Scientist: The target is a PD(D/E)XK endonuclease domain-containing protein from Halobacteria: MKVGLSVSVPFGDSDRYDLLVDDYETLYRVQCKTGSWVNGSIRFNLYSSTVEESGRVDTDYTPDEIDAYAVYSPKTEHVYWVPIGDTGNGEMRLRVEDPHPKAPKSRINWAEEYRLTEQII

The starting nanobody, numbered sequentially rather than by an antibody scheme, is: QVQLVESGGGLVQAGGSLRLSCAASGINILFAVMAWYRQDPGKQRALVARIFIAGNPEYDDSVKGRFTISRDNAKNTVHLQMNSLKPEDTAVYYCNAEDRIRKKDYWGQGTQVTVSS

Predicted starting complex, target first:
Amino acid sequence: MKVGLSVSVPFGDSDRYDLLVDDYETLYRVQCKTGSWVNGSIRFNLYSSTVEESGRVDTDYTPDEIDAYAVYSPKTEHVYWVPIGDTGNGEMRLRVEDPHPKAPKSRINWAEEYRLTEQII
Amino acid sequence: QVQLVESGGGLVQAGGSLRLSCAASGINILFAVMAWYRQDPGKQRALVARIFIAGNPEYDDSVKGRFTISRDNAKNTVHLQMNSLKPEDTAVYYCNAEDRIRKKDYWGQGTQVTVSS
Repeated sequence: MKVGLSVSVPFGDSDRYDLLVDDYETLYRVQCKTGSWVNGSIRFNLYSSTVEESGRVDTDYTPDEIDAYAVYSPKTEHVYWVPIGDTGNGEMRLRVEDPHPKAPKSRINWAEEYRLTEQII
Repeated sequence: QVQLVESGGGLVQAGGSLRLSCAASGINILFAVMAWYRQDPGKQRALVARIFIAGNPEYDDSVKGRFTISRDNAKNTVHLQMNSLKPEDTAVYYCNAEDRIRKKDYWGQGTQVTVSS
């Protein structure tokens, strides 16, 4: 049984992941994001943006391209591991503070369920 | 090939304790959501306890304060400490590993827990 991780950075820039993370059973293609703080939640985009002659182009990440997001929040000073299979479209919010009492009932993605601990690093 | 092997079940008197273990191979549990389910005869499997990658747990209300789920990532093992056991805790207990990247679940073969009055 192995403990720890091996992290590699791809050579070149043709791949849509930032890191390869190896837990010695599975190799993960990881996209790194910095989350913004929005009303008690950490928000990050599920796409990349480029500027082309036609204007801004947003291109969603797919399961064929990445396995997970590593999301850093400057507000919480933690990193969150978000599998692509748990994501929807456009953006995702990781709830840190309790939602407003009158907020519409919907599925909540609690940040604590995704937080990496020092034990992983 | 992923395998989950449960152990630690058996017969115990009401009020007693058991510690279930789930040893994983073919998967590193570091990034997996791990859980224990129970199955009563003729019923679907029901969640007992879940532990997320951060180590925070979630419990069915019927076991809160009596059961404790834990993970040992170094040994690739998950445990369920079962205290203050009651006859209604009698069931087959299954270990579950959830791969949320591939949307796939893995299951052990189960371990019988029997609590006698």

All structures and binding changes here are computed predictions, not measurements.

In the first step, are N56Y and I101L tolerated without loss of affinity?

Colleague: No, predicted affinity falls sharply. Binder N56 in CDR2 originally rests against target E112, and I101 in CDR3 against target Y28, D67 and P83. The variant cannot be placed reliably, and neither edit can be blamed alone. The start remains our reference, the best design so far.

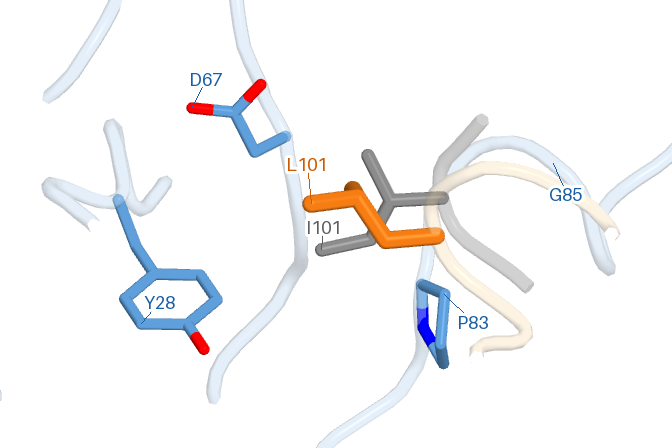
I101L is shown near target Y28, D67 and P83, with the old side chain gray, the new one orange and target residues blue. These views use one predicted model apiece and draw its polar contacts as dashes; a bond that most other predictions lack is treated as absent in the text.

Scientist: Does the N28I, K103L variant bind less or more avidly?

Colleague: Far less avidly, by prediction. Binder N28 in CDR1 hydrogen-bonds to the target backbone at D23, and K103 in CDR3 does so at G85. Hydrocarbon side chains cannot make such bonds, which may explain why no dependable binding geometry emerges.

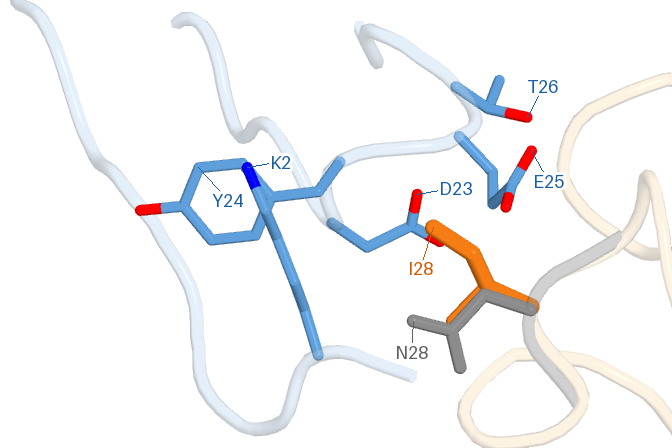
N28I is overlaid on the reference pose near target D23 and E25.

Scientist: Do L30R and F52T make a weaker or stronger partner?

Colleague: Stronger, the predictions suggest. In CDR1, L30 lies against target L5 and I120. Arginine keeps the L5 contact, hydrogen-bonds to the target's V3 backbone and forms a salt bridge with its E118. In CDR2, either side chain at 52 touches target E113. Elsewhere, binder R50 gains a salt bridge to target E113, N56 a hydrogen bond to target E112, and N76 contact with target M1, while R102 loses its bridge to target D67. Both edits enter the reference.

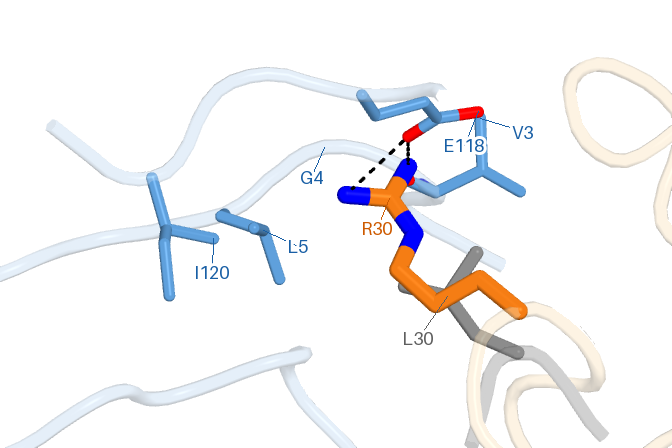
L30R is shown with target V3, L5, E118 and I120.

Scientist: Are R30L and I53T tolerated together?

Colleague: No, much of the computed affinity is lost, and no trustworthy complex forms. Leucine cannot supply arginine's polar bonds, while threonine puts a smaller, polar group where binder I53 in CDR2 meets target W81, Y114 and R115. Either could be responsible.

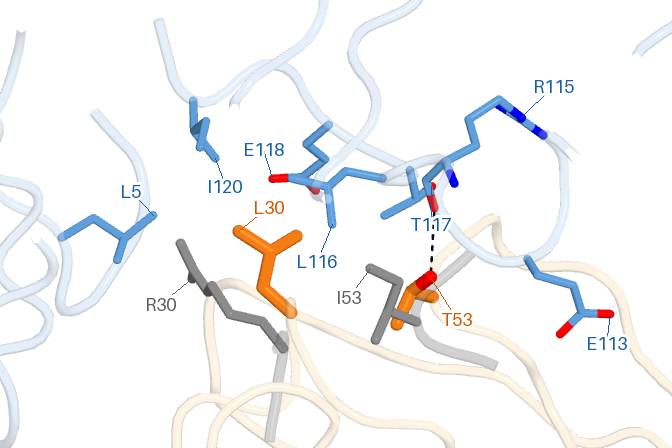
I53T and R30L are shown with target L5, R115, L116 and E118.

Scientist: With I53T and I101F, is binding less or more avid?

Colleague: It is predicted to be much less avid, with no settled placement. Threonine may weaken the same aromatic contacts, or phenylalanine may crowd the space binder I101 occupies beside target Y28, D67 and P83.

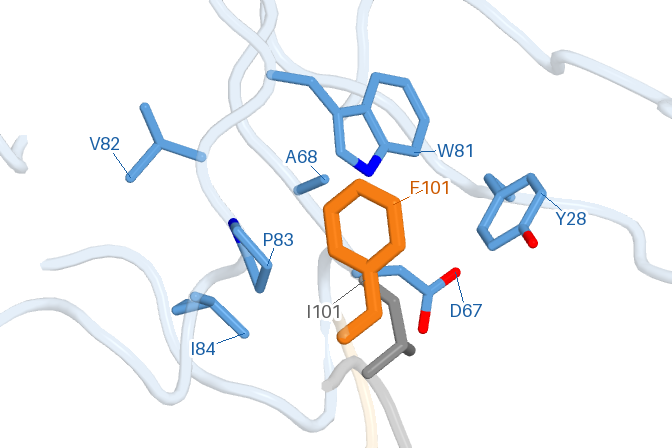
I101F is overlaid on the reference pose near target Y28, D67 and P83.

Scientist: Is the variant with R30L alone a weaker or stronger partner?

Colleague: Far weaker in the model, and its position is uncertain. With T52 present, arginine's bonds to target V3 and E118 seem important. This edit could also account for the earlier R30L, I53T result by itself.

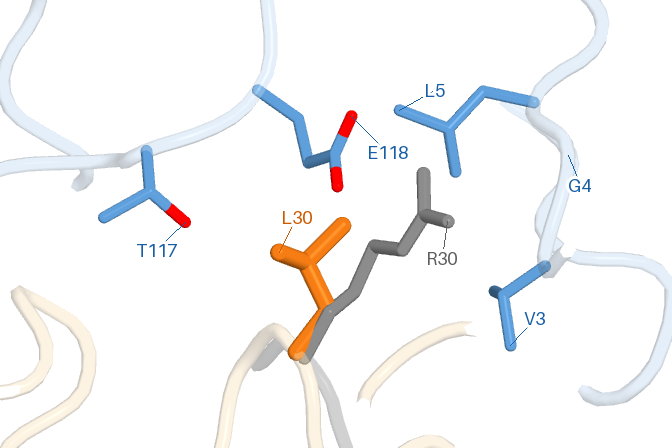
R30L is shown with target V3, L5 and E118.

Scientist: Can the binder take G26A and F31S without losing affinity?

Colleague: No, a large loss is predicted, without a reliable complex. Binder G26 only grazes target E25, but F31 in CDR1 nestles among target L5, V21, D23, Y28, W81 and L116. Removing its ring from that largely hydrophobic pocket is the likelier cause, though the edits are not separated.

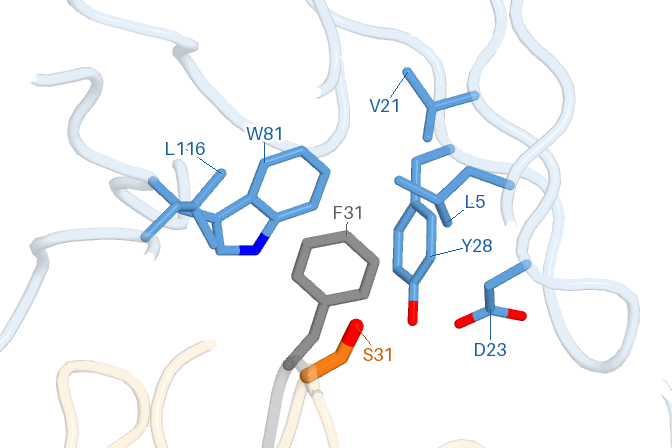
F31S is overlaid on the reference pose among target L5, V21, Y28, W81 and L116.

Scientist: Does the T52R variant bind less or more avidly than the reference?

Colleague: Far less avidly, as modelled. Binder T52 touches target E113, so a positive charge might seem suitable, yet no convincing arrangement results. The contacts do not explain this, although binder R50 already pairs with that glutamate.

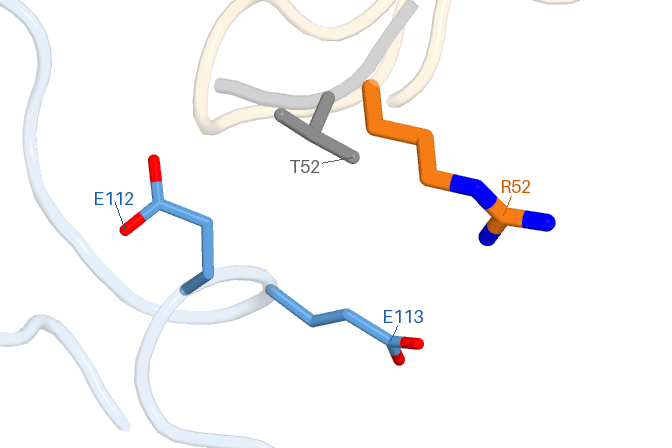
T52R is shown with target E112 and E113.

Scientist: Does I53M make a weaker or stronger partner?

Colleague: A much stronger one, by prediction. Methionine keeps target W81 and Y114 and reaches target L116 in place of R115, while binder T52 loses touch with target E113. The longer, flexible side chain probably fits this hydrophobic patch better. I53M joins the reference.

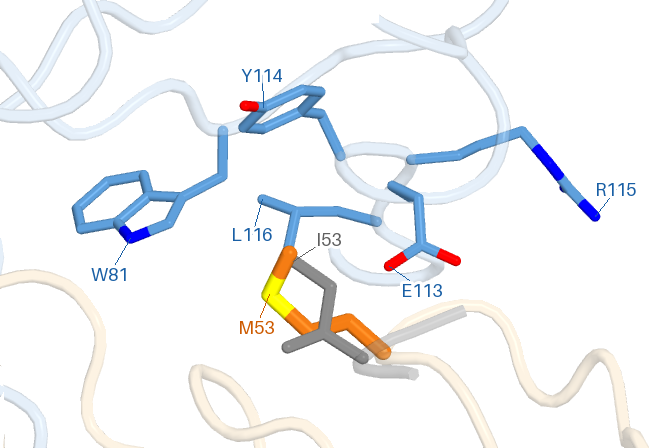
I53M is shown with target W81, Y114, R115 and L116.

Scientist: Are R30F and A32N tolerated without loss of affinity?

Colleague: Yes, and predicted affinity even improves. Binder F30 gives up arginine's polar bonds and lies against target L5, T117 and I120, so broad nonpolar contact may substitute for them. Position 32 has no persistent target contact before or after. Binder R100 gains contact with target P83, while N76 leaves target V3 and K103 loses a salt bridge to target D86. The credit belongs to the pair, and both edits carry forward.

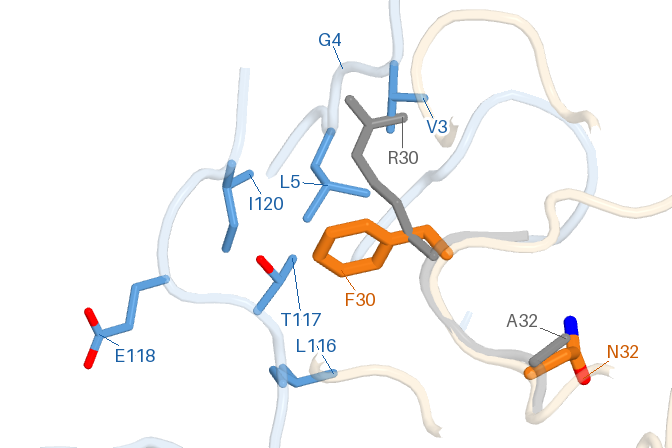
R30F and A32N are shown with target L5, T117, E118 and I120.

Scientist: Does I101V make binding less or more avid?

Colleague: About equally avid, according to the model. The shorter valine keeps target Y28 and P83 but loses W81, suggesting that this particular contact adds little. The reference retains I101.

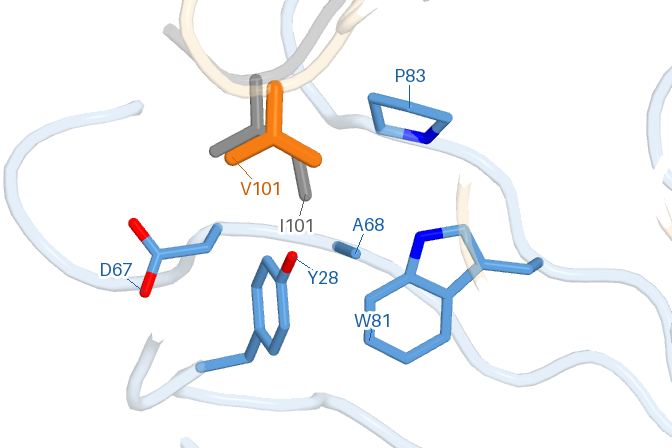
I101V is shown with target Y28, W81 and P83.

Scientist: Is the M53I, A54S variant a weaker or stronger partner?

Colleague: Weaker, it appears from the prediction. Binder S54 keeps the backbone hydrogen bond to target R115 and adds a bond to target E112. I53 touches target W81, Y114, R115 and L116, while binder F30 loses target T117. Given the result for I53M alone, methionine's fit probably outweighs the added bond.

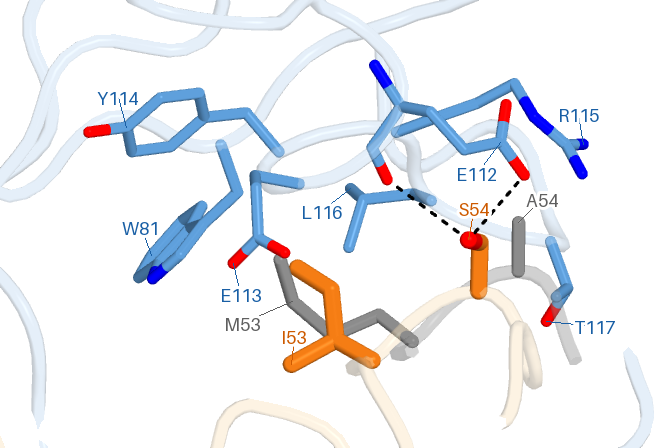
M53I and A54S are shown with target W81, E112, Y114 and R115.

Scientist: Is affinity preserved with N28I and M53I?

Colleague: No, computed affinity drops steeply. Binder I28 touches target V3 and D23 but lacks asparagine's hydrogen bond, and I53 meets target Y114 and R115 without reaching W81 or L116. Binder N76 regains target V3, but F31 loses target D23 and R100 its salt bridge to target E113. Both edits may contribute.

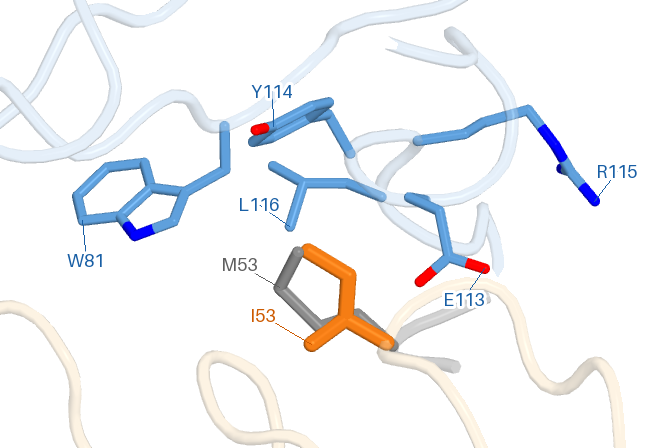
M53I is shown with target W81, Y114, R115 and L116.

Scientist: Does the F31Y, M53A variant bind less or more avidly?

Colleague: Much less avidly is the prediction, with no credible bound arrangement. Tyrosine brings a hydroxyl into a mostly nonpolar pocket, and alanine removes most of methionine's reach. Both original residues touch target W81 and L116, so either edit could disturb that shared patch.

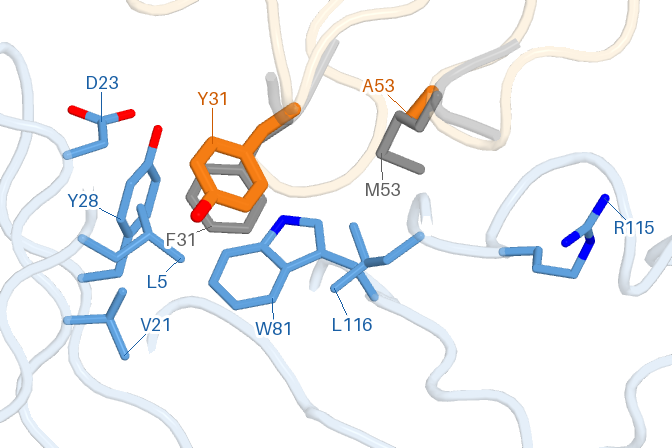
F31Y and M53A are overlaid on the reference pose near target Y28, W81 and L116.

Scientist: Do G26K and N56L give a weaker or stronger partner?

Colleague: A far weaker one, as computed. Binder K26 gains a salt bridge to target E25, but L56 touches target E112 without asparagine's hydrogen bond. Binder N28 also loses its bond to target D23, F31 its contact with target L116, and M53 its contact with target W81. The new charge pair apparently cannot offset this wider loosening.

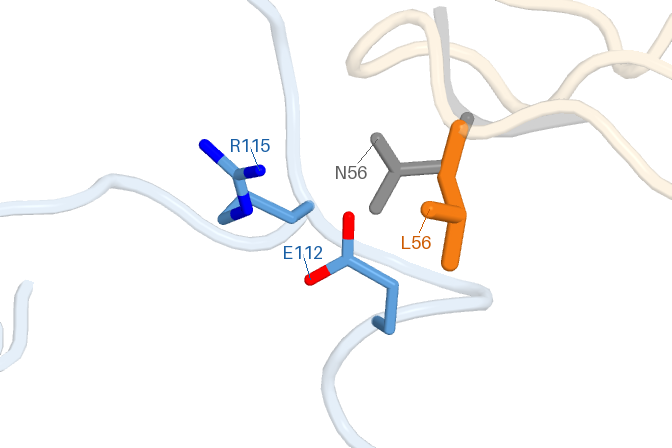
N56L is shown with target E112 and R115.

Scientist: Is I101P tolerated without loss of affinity?

Colleague: No, predicted affinity declines. Proline keeps target Y28 and P83 and loses W81, just as valine does, so contacts alone do not explain the difference. Its ring may constrain the CDR3 backbone unfavorably.

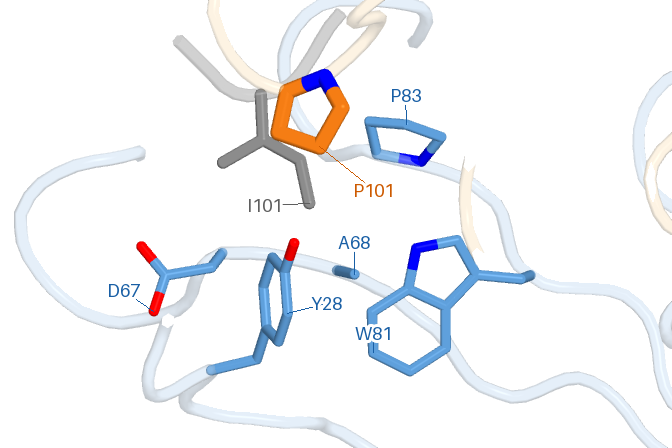
I101P is shown with target Y28, W81 and P83.

Scientist: Which design ranks best overall?

Colleague: The one carrying L30F, A32N, F52T and I53M relative to the start. It is predicted to bind far better, with a confidently modelled interface: QVQLVESGGGLVQAGGSLRLSCAASGINIFFNVMAWYRQDPGKQRALVARITMAGNPEYDDSVKGRFTISRDNAKNTVHLQMNSLKPEDTAVYYCNAEDRIRKKDYWGQGTQVTVSS

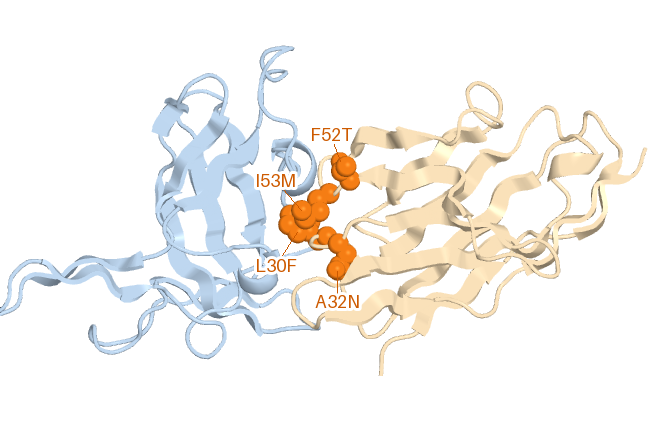
The final complex shows the target in pale blue and the binder in pale orange, with side chains that differ from the start as orange spheres.

Scientist: What does this target want from a binder?

Colleague: The predictions favor a hydrophobic core, with phenylalanine at binder 31 and methionine at 53 sharing target W81 and L116. At 30 they favor a large side chain, either arginine reaching target E118 or, better when accompanied by N32, phenylalanine against target L5, T117 and I120. At 101, isoleucine or valine suits target Y28 and P83.

Around that core, the favored design meets a largely acidic rim with polar groups. Binder N28 and N56 hydrogen-bond to the target's D23 backbone and E112, R50 pairs with target E113, and R100 with target D86 and E113. The backbones of binder A54, A74 and K75 bond to those of target R115, K2 and M1.

The predictions argue against arginine at 52, proline at 101, a return to isoleucine at 53, and leucine at 30 alongside T52. Less certainly, because the edits come in pairs, they disfavor small or polar replacements at 31 and 53, and hydrophobic replacements for the asparagines at 28 and 56.